A leucine in a loop of the Bacillus competence transcription factor sits at the centre of the site studied here, where a nanobody (VHH) surrounds it with side chains. All structures and changes in binding described below are computed, not measured.

Target sequence: MKKVVNLITKKTMAIAPAYDLEHESIIYEVDRTFFSKKRPLEILDDACICRCSTYEGRIRAVRRKLGHYKKTPLMISPDEMLYAFPTKSPERYDCIWVFPRHVKDWREAGENALMVRFFNGLEITVNCSSYTFKRQKEKTADCLMHFSDPPFVHIKGFSAIKKETEKI

Starting nanobody: EVQLVESGGGLVQPGGSLTLSCAASGFTVSDYKMAWYRQAPGKKRELVAGILFDGNIFYMDSVKGRFTISRDNAKNSVYLQMNSLRAEDTAVYYCAARDPRRKGAKIYWGQGTLVTVSS

Backbone model:
């Protein structure tokens, strides 16, 4: 049985299939990029398990509550406001998962390909249309608003602003 | 039988260019993850560039902007165009392949081709 290890934090920007043949996934974080021997869905399921849930359970909740049945966004942690969306059907081995919190903008990079730029300046090629990418960002913002119910937080990529409040 | 045969290595001056070729047999290059690795004397083997079956490409930072990986499906071959070569690029370069459809599939390695960048 494989150990359950959380690889997903607030710094996570994207998870993609690795180009390195000794690994399955490449993980892009704000401060680093690293490889994993786990596939993207295994990484995401572990991250959900570390938060007392499962990948499938979180996907089912989004589908049942919000009706996003295709390329369903993943609610990893509502408390941490951690959400990601797939660029293709998640069962495809070329599916890339994007954390919209970190996305600054994107541009066309050919047919069915985008150059996505994150706020830290990193750019990666993403394998979907601009229409699909925009729709996935919209679905994921919908998830944030419904499941996190944020206290008026403006988060880049989600169009919400966080307010700090001290209470006695 | 899966085989990978590299060619195109040699001696080149700093700032020069070289094209490495990898001829594949026993599988279709567009179905596999294909990559170039290199190993300098006394150093660990490192990934240089990779190309996925769908054409998505990755370069390690040290070669980005100078090296170009490409694939010719008709010749069942993968190439590494190396421009603006530096002394630190001196290494044995290996073509490698793996079936992405099966987790933990065997990695196939070529014999390697030596690239020497020297004045």
């Amino acid at each position: 049985m494989k150990k359950v290890v959380n690889l997903i934090t607030k710094k996570t920007m994207a998870i993609a299939p690795a180009y390195d043949l000794e690994h399955e996934s490449i993980i892009y974080e704000v401060d680093r990029t690293f490889f994993s021997k786990k596939r993207p869905l295994e990484i995401l399921d572990d991250a959900c398990i570390c938060r007392c849930s499962t990948y499938e359970g979180r996907i089912r909740a989004v589908r049942r509550k919000l009706g996003h049945y295709k390329k369903t966004p993943l609610m990893i942690s509502p408390d941490e406001m951690l959400y990601a969306f797939p660029t293709k059907s998640p069962e495809r081995y070329d599916c890339i998962w994007v954390f919209p919190r970190h996305v600054k903008d994107w541009r066309e990079a050919g047919e069915n390909a985008l150059m996505v730029r994150f706020f830290n300046g990193l750019e990666i090629t993403v394998n979907c249309s601009s229409y699909t990418f925009k729709r996935q960002k919209e679905k994921t913002a919908d998830c944030l608003m419904h499941f996190s119910d944020p206290p008026f937080v403006h988060i880049k990529g989600f169009s919400a602003i966080k307010k700090e409040t001290e209470k006695i | 039988e899966v085989q990978l045969v590299e060619s195109g290595g040699g001696l080149v001056q700093p700032g020069g260019s070289l094209t490495l070729s990898c001829a594949a047999s026993g599988f279709t290059v567009s179905d596999y993850k294909m990559a170039w690795y290199r190993q300098a004397p006394g150093k660990k083997r490192e990934l240089v560039a990779g190309i996925l079956f769908d054409g998505n490409i990755f370069y390690m930072d040290s070669v980005k902007g100078r090296f170009t990986i490409s694939r010719d499906n008709a010749k069942n071959s993968v190439y590494l165009q190396m421009n603006s070569l530096r002394a630190e690029d001196t290494a044995v370069y290996y073509c490698a392949a793996r079936d992405p459809r099966r987790k933990g599939a065997k990695i196939y390695w070529g014999q390697g081709t030596l690239v020497t960048v020297s004045s």

Numbering is sequential along each chain, not by an antibody scheme. The leucine is target Leu21, touched by binder Lys33, Ala35, Tyr37, Arg98 and Ile107. Each round alters the parent sequence, the best design so far, and is judged against it.

Round 1. In the binder's CDR3 loop, Ala97 grazes target Leu21, while Lys103 lies against Glu24, near Lys2, and forms a salt bridge with Glu42. What is the net effect of A97L+K103L?

Result: A large predicted loss in binding, so the parent stays. No reliable pose emerges, and the cost cannot be assigned to either change.

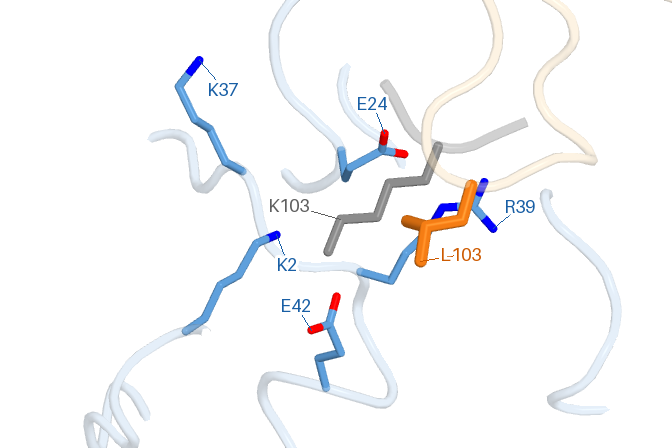
K103L beside target Lys2, Glu24 and Glu42, with the old side chain gray, the new one orange and target residues blue. Dashes in these pictures mark polar contacts in a single prediction; a bond that most other predictions lack is treated as absent in the text.

Round 2. Binder Phe58, in CDR2, rests on target Tyr19. Does F58Q weaken the interaction?

Result: No, predicted binding is essentially unaffected, and the parent is kept. Glutamine also rests on Tyr19, suggesting that this contact needs no aromatic ring.

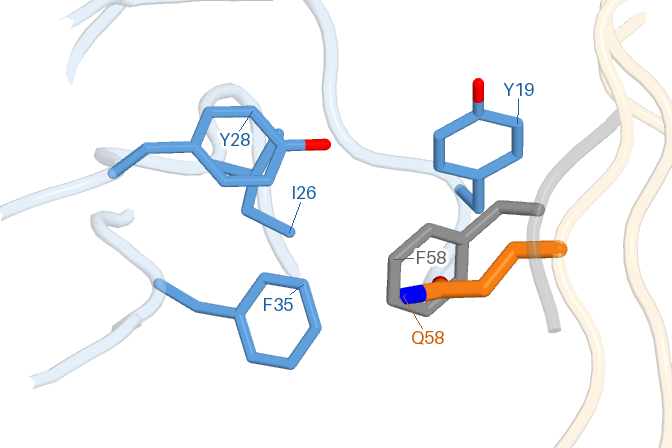
F58Q with target Tyr19 and Tyr28.

Round 3. Binder Phe58 meets target Tyr19, and Lys103 pairs with Glu42. With F58W+K103H, would the binder hold on more firmly?

Result: No, about as firmly in the model, and neither change is kept. Trp58 adds a hydrogen bond to Tyr19 and His103 makes one to target Arg39, perhaps offsetting the lost salt bridge.

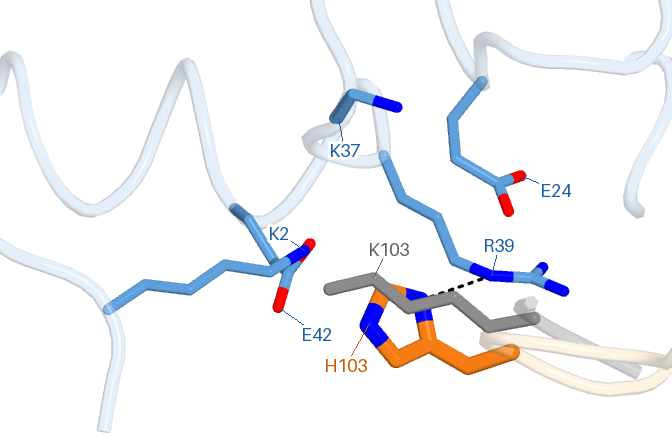
K103H with target Glu24, Arg39 and Glu42.

Round 4. Binder Phe53, in CDR2, lies against target Tyr93 and Asp94, while Arg102, in CDR3, brushes Arg39. What is the net effect of F53P+R102I?

Result: A predicted gain, making this the parent sequence. Pro53 touches Tyr93 alone, and Ile102 still only brushes Arg39. Elsewhere, binder Leu47 reaches Tyr19 and Arg98 bonds to the His23 backbone, while Tyr37 loses its bond to Asp20. Proline may stiffen CDR2, or removing a positive charge near Arg39 may help.

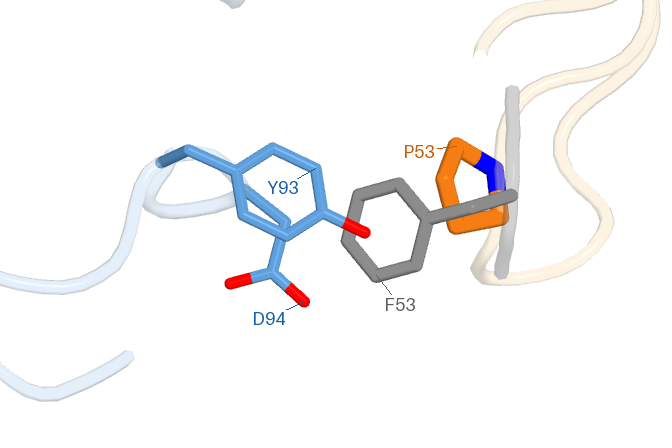
F53P with target Tyr93 and Asp94.

Round 5. Binder Ile57 has no lasting target contact, and its neighbour Phe58 leans on target Tyr19. Does I57V+F58Q weaken the interaction?

Result: No, it is predicted to tighten, and both changes are carried forward. The Val57 backbone hydrogen-bonds to Tyr19, which Gln58 still touches. Binder Tyr37 regains Asp20, and Asn56 meets target Thr125. F58Q alone is neutral in round 2, which suggests a role for valine, though the parent differs.

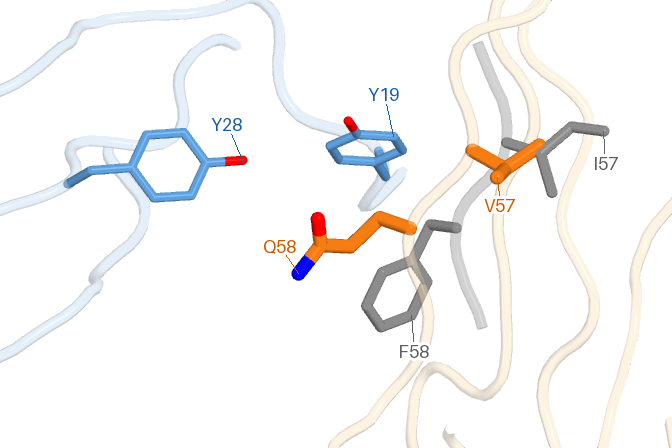
I57V+F58Q with target Tyr19 and Tyr28.

Round 6. Binder Lys33, in CDR1, touches target Leu21 and hydrogen-bonds to the backbone of Ala18, Asp20 and His23. Would K33Y give a firmer hold?

Result: No, a far weaker one is predicted, and lysine stays. The variant has no dependable pose. A rigid ring probably fits poorly where a slender amine reaches backbone carbonyls.

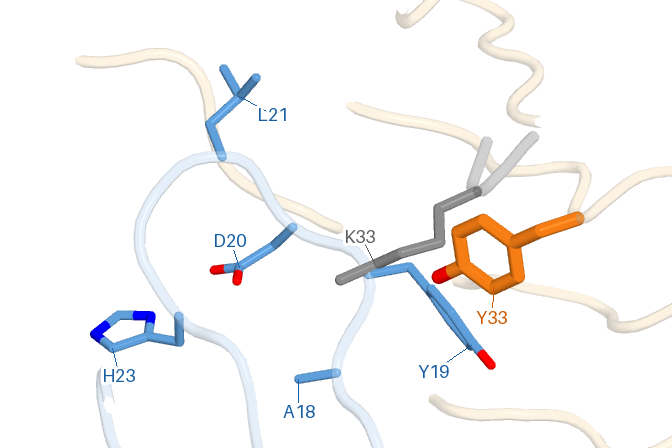
K33Y with target Ala18, Asp20, Leu21 and His23.

Round 7. Binder Gln58 touches target Tyr19, and the backbone of Gly104, in CDR3, hydrogen-bonds to Glu24. What does Q58R+G104R do to binding overall?

Result: A predicted loss, so the parent stands. Arg58 still touches Tyr19, but Arg104 makes no stable contact and Val57 loses its bond. Glycine may allow a backbone shape that arginine disfavors, although neither change is tested alone.

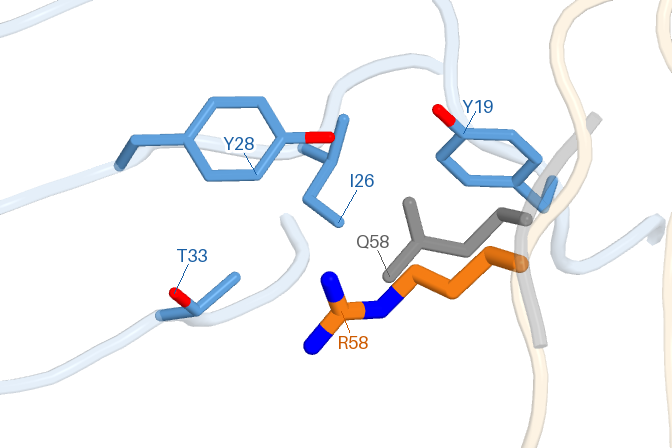
Q58R with target Tyr19 and Tyr28.

Round 8. Binder Leu52, in CDR2, sits against target Tyr19. Does L52Y weaken the interaction?

Result: Yes, greatly in the model, and the change is dropped. Tyr52 spreads over target Pro17, Ala18 and Tyr19 and bonds to that loop's backbone, but binder Lys33 loses its bond to His23, and Val57 its bond to Tyr19. The ring may crowd the loop despite its added contacts.

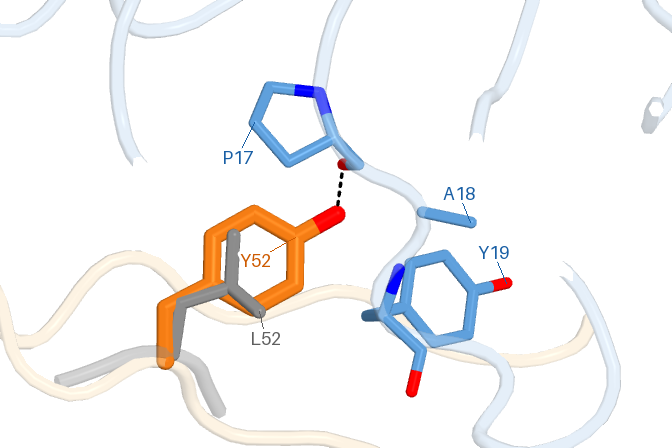
L52Y with target Pro17, Ala18 and Tyr19.

Round 9. Binder Leu52 contacts target Tyr19, while Lys103 lies along Glu24 and Arg39 and pairs with Glu42. With L52F+K103Y, would the binder grip more firmly?

Result: No, less firmly by prediction, leaving the parent in place. Phe52 covers Pro17 through Tyr19, and Tyr103 hydrogen-bonds to target Lys2 and Glu42. The salt bridge goes, as do the bonds from Lys33 to Asp20 and His23, and either loss could matter.

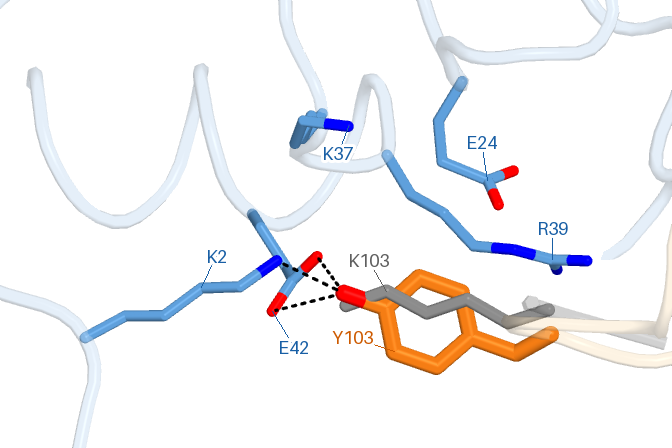
K103Y with target Lys2, Glu24, Arg39 and Glu42.

Round 10. Binder Ala35, in CDR1, sets its methyl group against target Leu21. What is the net effect of A35L?

Result: A large computed loss, so alanine remains. No trustworthy pose is found. The larger side chain probably takes space that Leu21 needs.

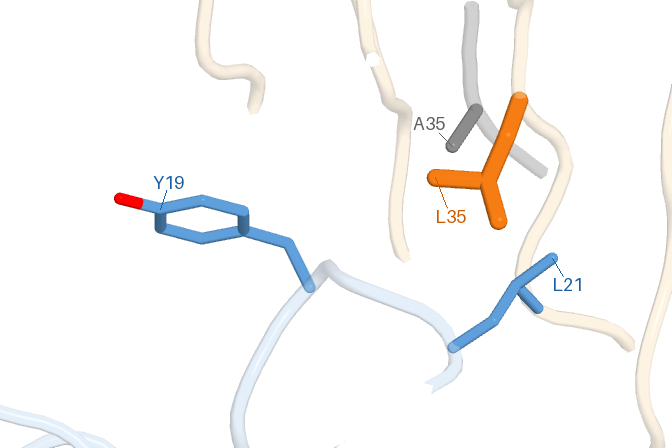
A35L with target Tyr19 and Leu21.

Round 11. Binder Leu52 and Gln58 both touch target Tyr19. Does L52K+Q58Y weaken the interaction?

Result: Yes, predicted binding weakens, and the parent is retained. Both new residues touch Tyr19, and Lys52 bonds to the target's Pro17 backbone. These contacts do not explain the loss, though partly burying a charge might.

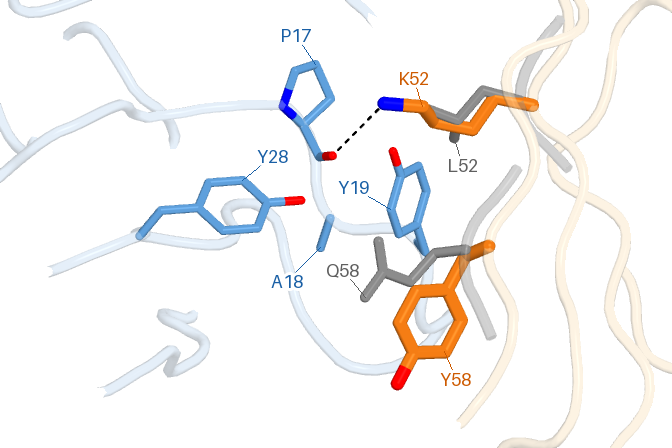
L52K+Q58Y with target Pro17, Tyr19 and Tyr28.

Round 12. Binder Leu52 rests on target Tyr19, while Asp54 hydrogen-bonds to Asn127 and lies near the like-charged Asp94. Would L52R+D54Y secure a firmer hold?

Result: No, the modelled hold is far weaker, and both are discarded. Arg52 touches Pro17 and bonds to Tyr19. Tyr54 lies on target Arg92, Tyr93 and Asp94 but gives up Asn127. Charge at 52 or bulk at either position may be responsible.

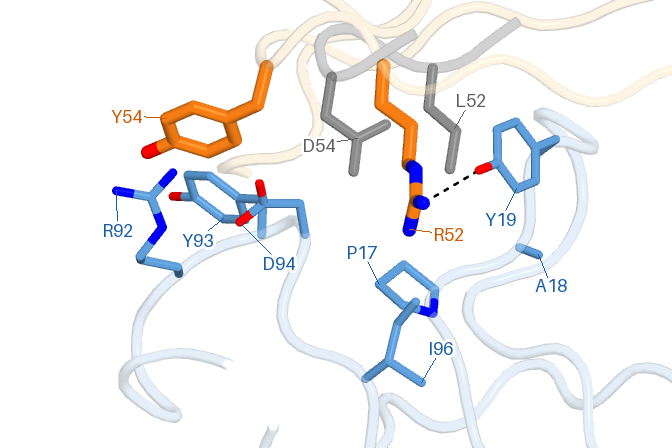
L52R+D54Y with target Pro17, Tyr19, Tyr93 and Asp94.

Round 13. Binder Leu52 has target Tyr19 as its partner. What is the net effect of L52M?

Result: A predicted gain, and Met52 enters the parent sequence. It reaches target Pro17 as well as Tyr19, even as Lys33 loses its bonds to Asp20 and His23, and Asp54 its bond to Asn127. A flexible, unbranched, nonpolar chain plausibly follows this surface without adding a ring or a charge.

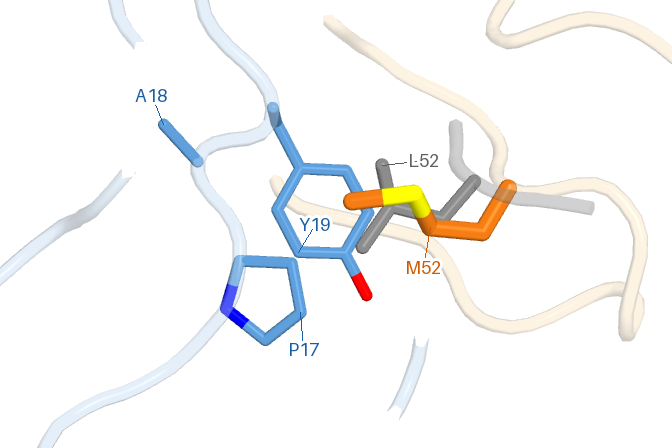
L52M with target Pro17, Ala18 and Tyr19.

Round 14. Binder Lys33 now bonds to the target's Ala18 backbone and touches Leu21, while Gln58 meets Tyr19. Does K33H+Q58W weaken the interaction?

Result: Yes, it weakens in the model, so the parent stays. His33 bonds to the Tyr19 backbone instead and keeps Leu21, while Trp58 rests on Tyr19. Since Trp58 is tolerated in the pair from round 3, losing lysine's reach and charge is the likelier cause.

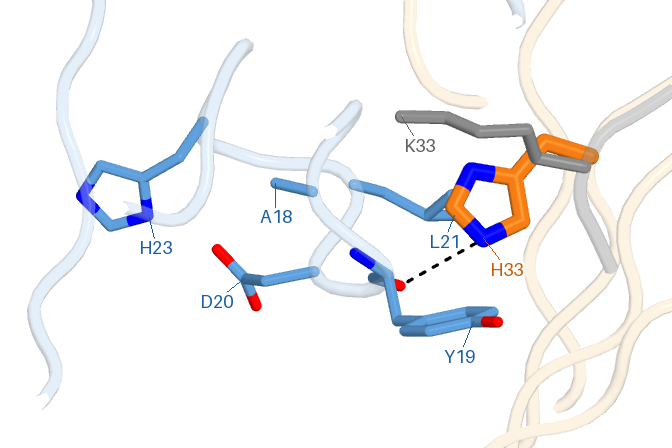
K33H with target Ala18, Tyr19 and Leu21.

Round 15. Binder Met52 covers target Pro17 and Tyr19, while Pro100, in CDR3, touches Tyr93 and bonds through its backbone to Arg39. With M52L+P100T, would the binder hold on more firmly?

Result: No, less firmly as computed, and neither is kept. Those contacts persist and Lys33 gains hydrogen bonds, though Lys103 leaves Glu24. The contacts explain little, but undoing round 13 probably contributes.

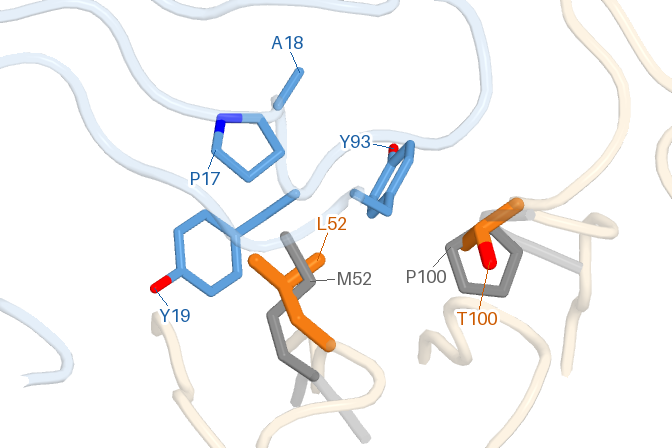
M52L+P100T with target Pro17, Tyr19 and Tyr93.

Round 16. Binder Met52 and Gln58 share target Tyr19, with Met52 also on Pro17. What does M52W+Q58I do to binding overall?

Result: A large predicted loss, so the parent stands. Ile58 keeps Tyr19, while Trp52 touches Tyr19, Leu21 and Tyr93 but leaves Pro17. Binder Tyr37 loses its bond to Asp20. Crowding by a ring at 52 would fit round 8, although Ile58 may share the cost.

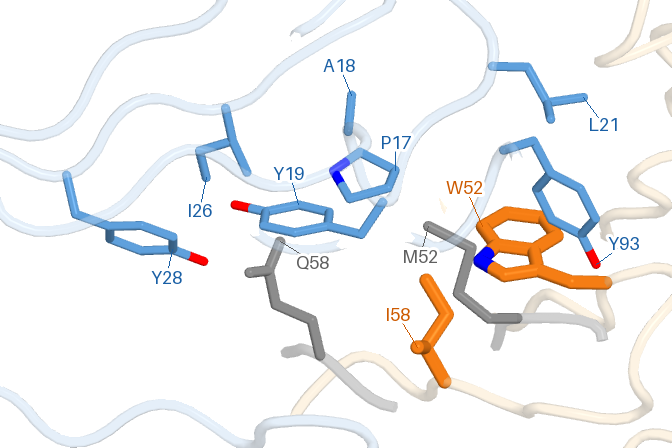
M52W+Q58I with target Pro17, Tyr19, Leu21 and Tyr93.

Round 17. Binder Met52 lies on target Pro17 and Tyr19, and Lys103 touches Glu24 and Arg39 while pairing with Glu42. Does M52L+K103I weaken the interaction?

Result: Yes, sharply by prediction, and the parent is unchanged. Leu52 keeps only Tyr19, Ile103 keeps only Arg39, and binder Gly104 loses its bond to Glu24. Beyond the cost of removing methionine, a nonpolar residue probably suits these glutamates poorly.

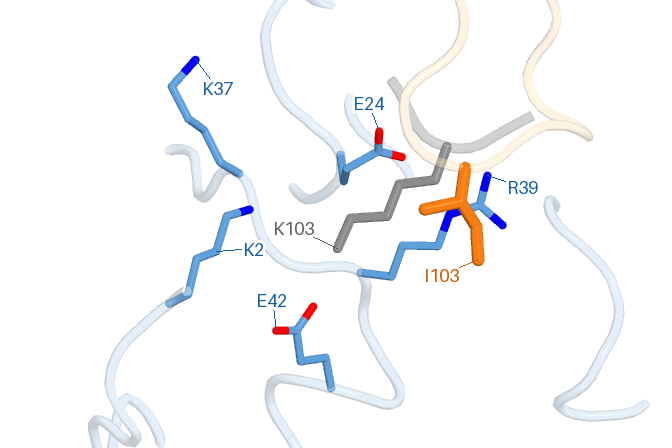
K103I with target Glu24, Arg39 and Glu42.

The best-ranked design carries L52M+F53P+I57V+F58Q+R102I. Its interface is modelled with confidence, and its predicted binding is far better than that of the starting nanobody.

Final sequence: EVQLVESGGGLVQPGGSLTLSCAASGFTVSDYKMAWYRQAPGKKRELVAGIMPDGNVQYMDSVKGRFTISRDNAKNSVYLQMNSLRAEDTAVYYCAARDPRIKGAKIYWGQGTLVTVSS

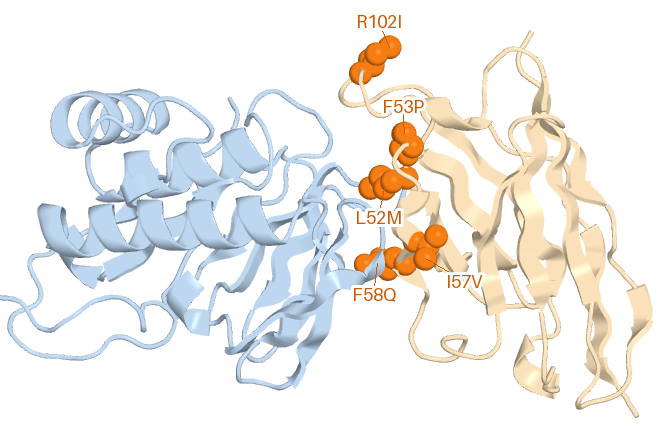
The whole final complex, with the target pale blue, the binder pale orange and side chains that differ from the start as orange spheres.

The predictions favor a binder that encloses target Leu21 without crowding it: a small Ala35, a long Lys33 reaching the loop's backbone, and, untested by changes here, Tyr37, Arg98 and Ile107. Against target Pro17 and Tyr19, they favor flexible, nonpolar Met52, with Val57 and Gln58 nearby, although position 58 appears tolerant. Binder Pro53 and Pro100 meet target Tyr93. Beside target Glu24 and Glu42, the preferred arrangement is Gly104 with a charged or polar residue at 103, such as lysine. The predictions argue against rings at binder position 33, bulk at 35, rings or positive charges at 52 and, on the evidence of paired changes only, aliphatic side chains at 103.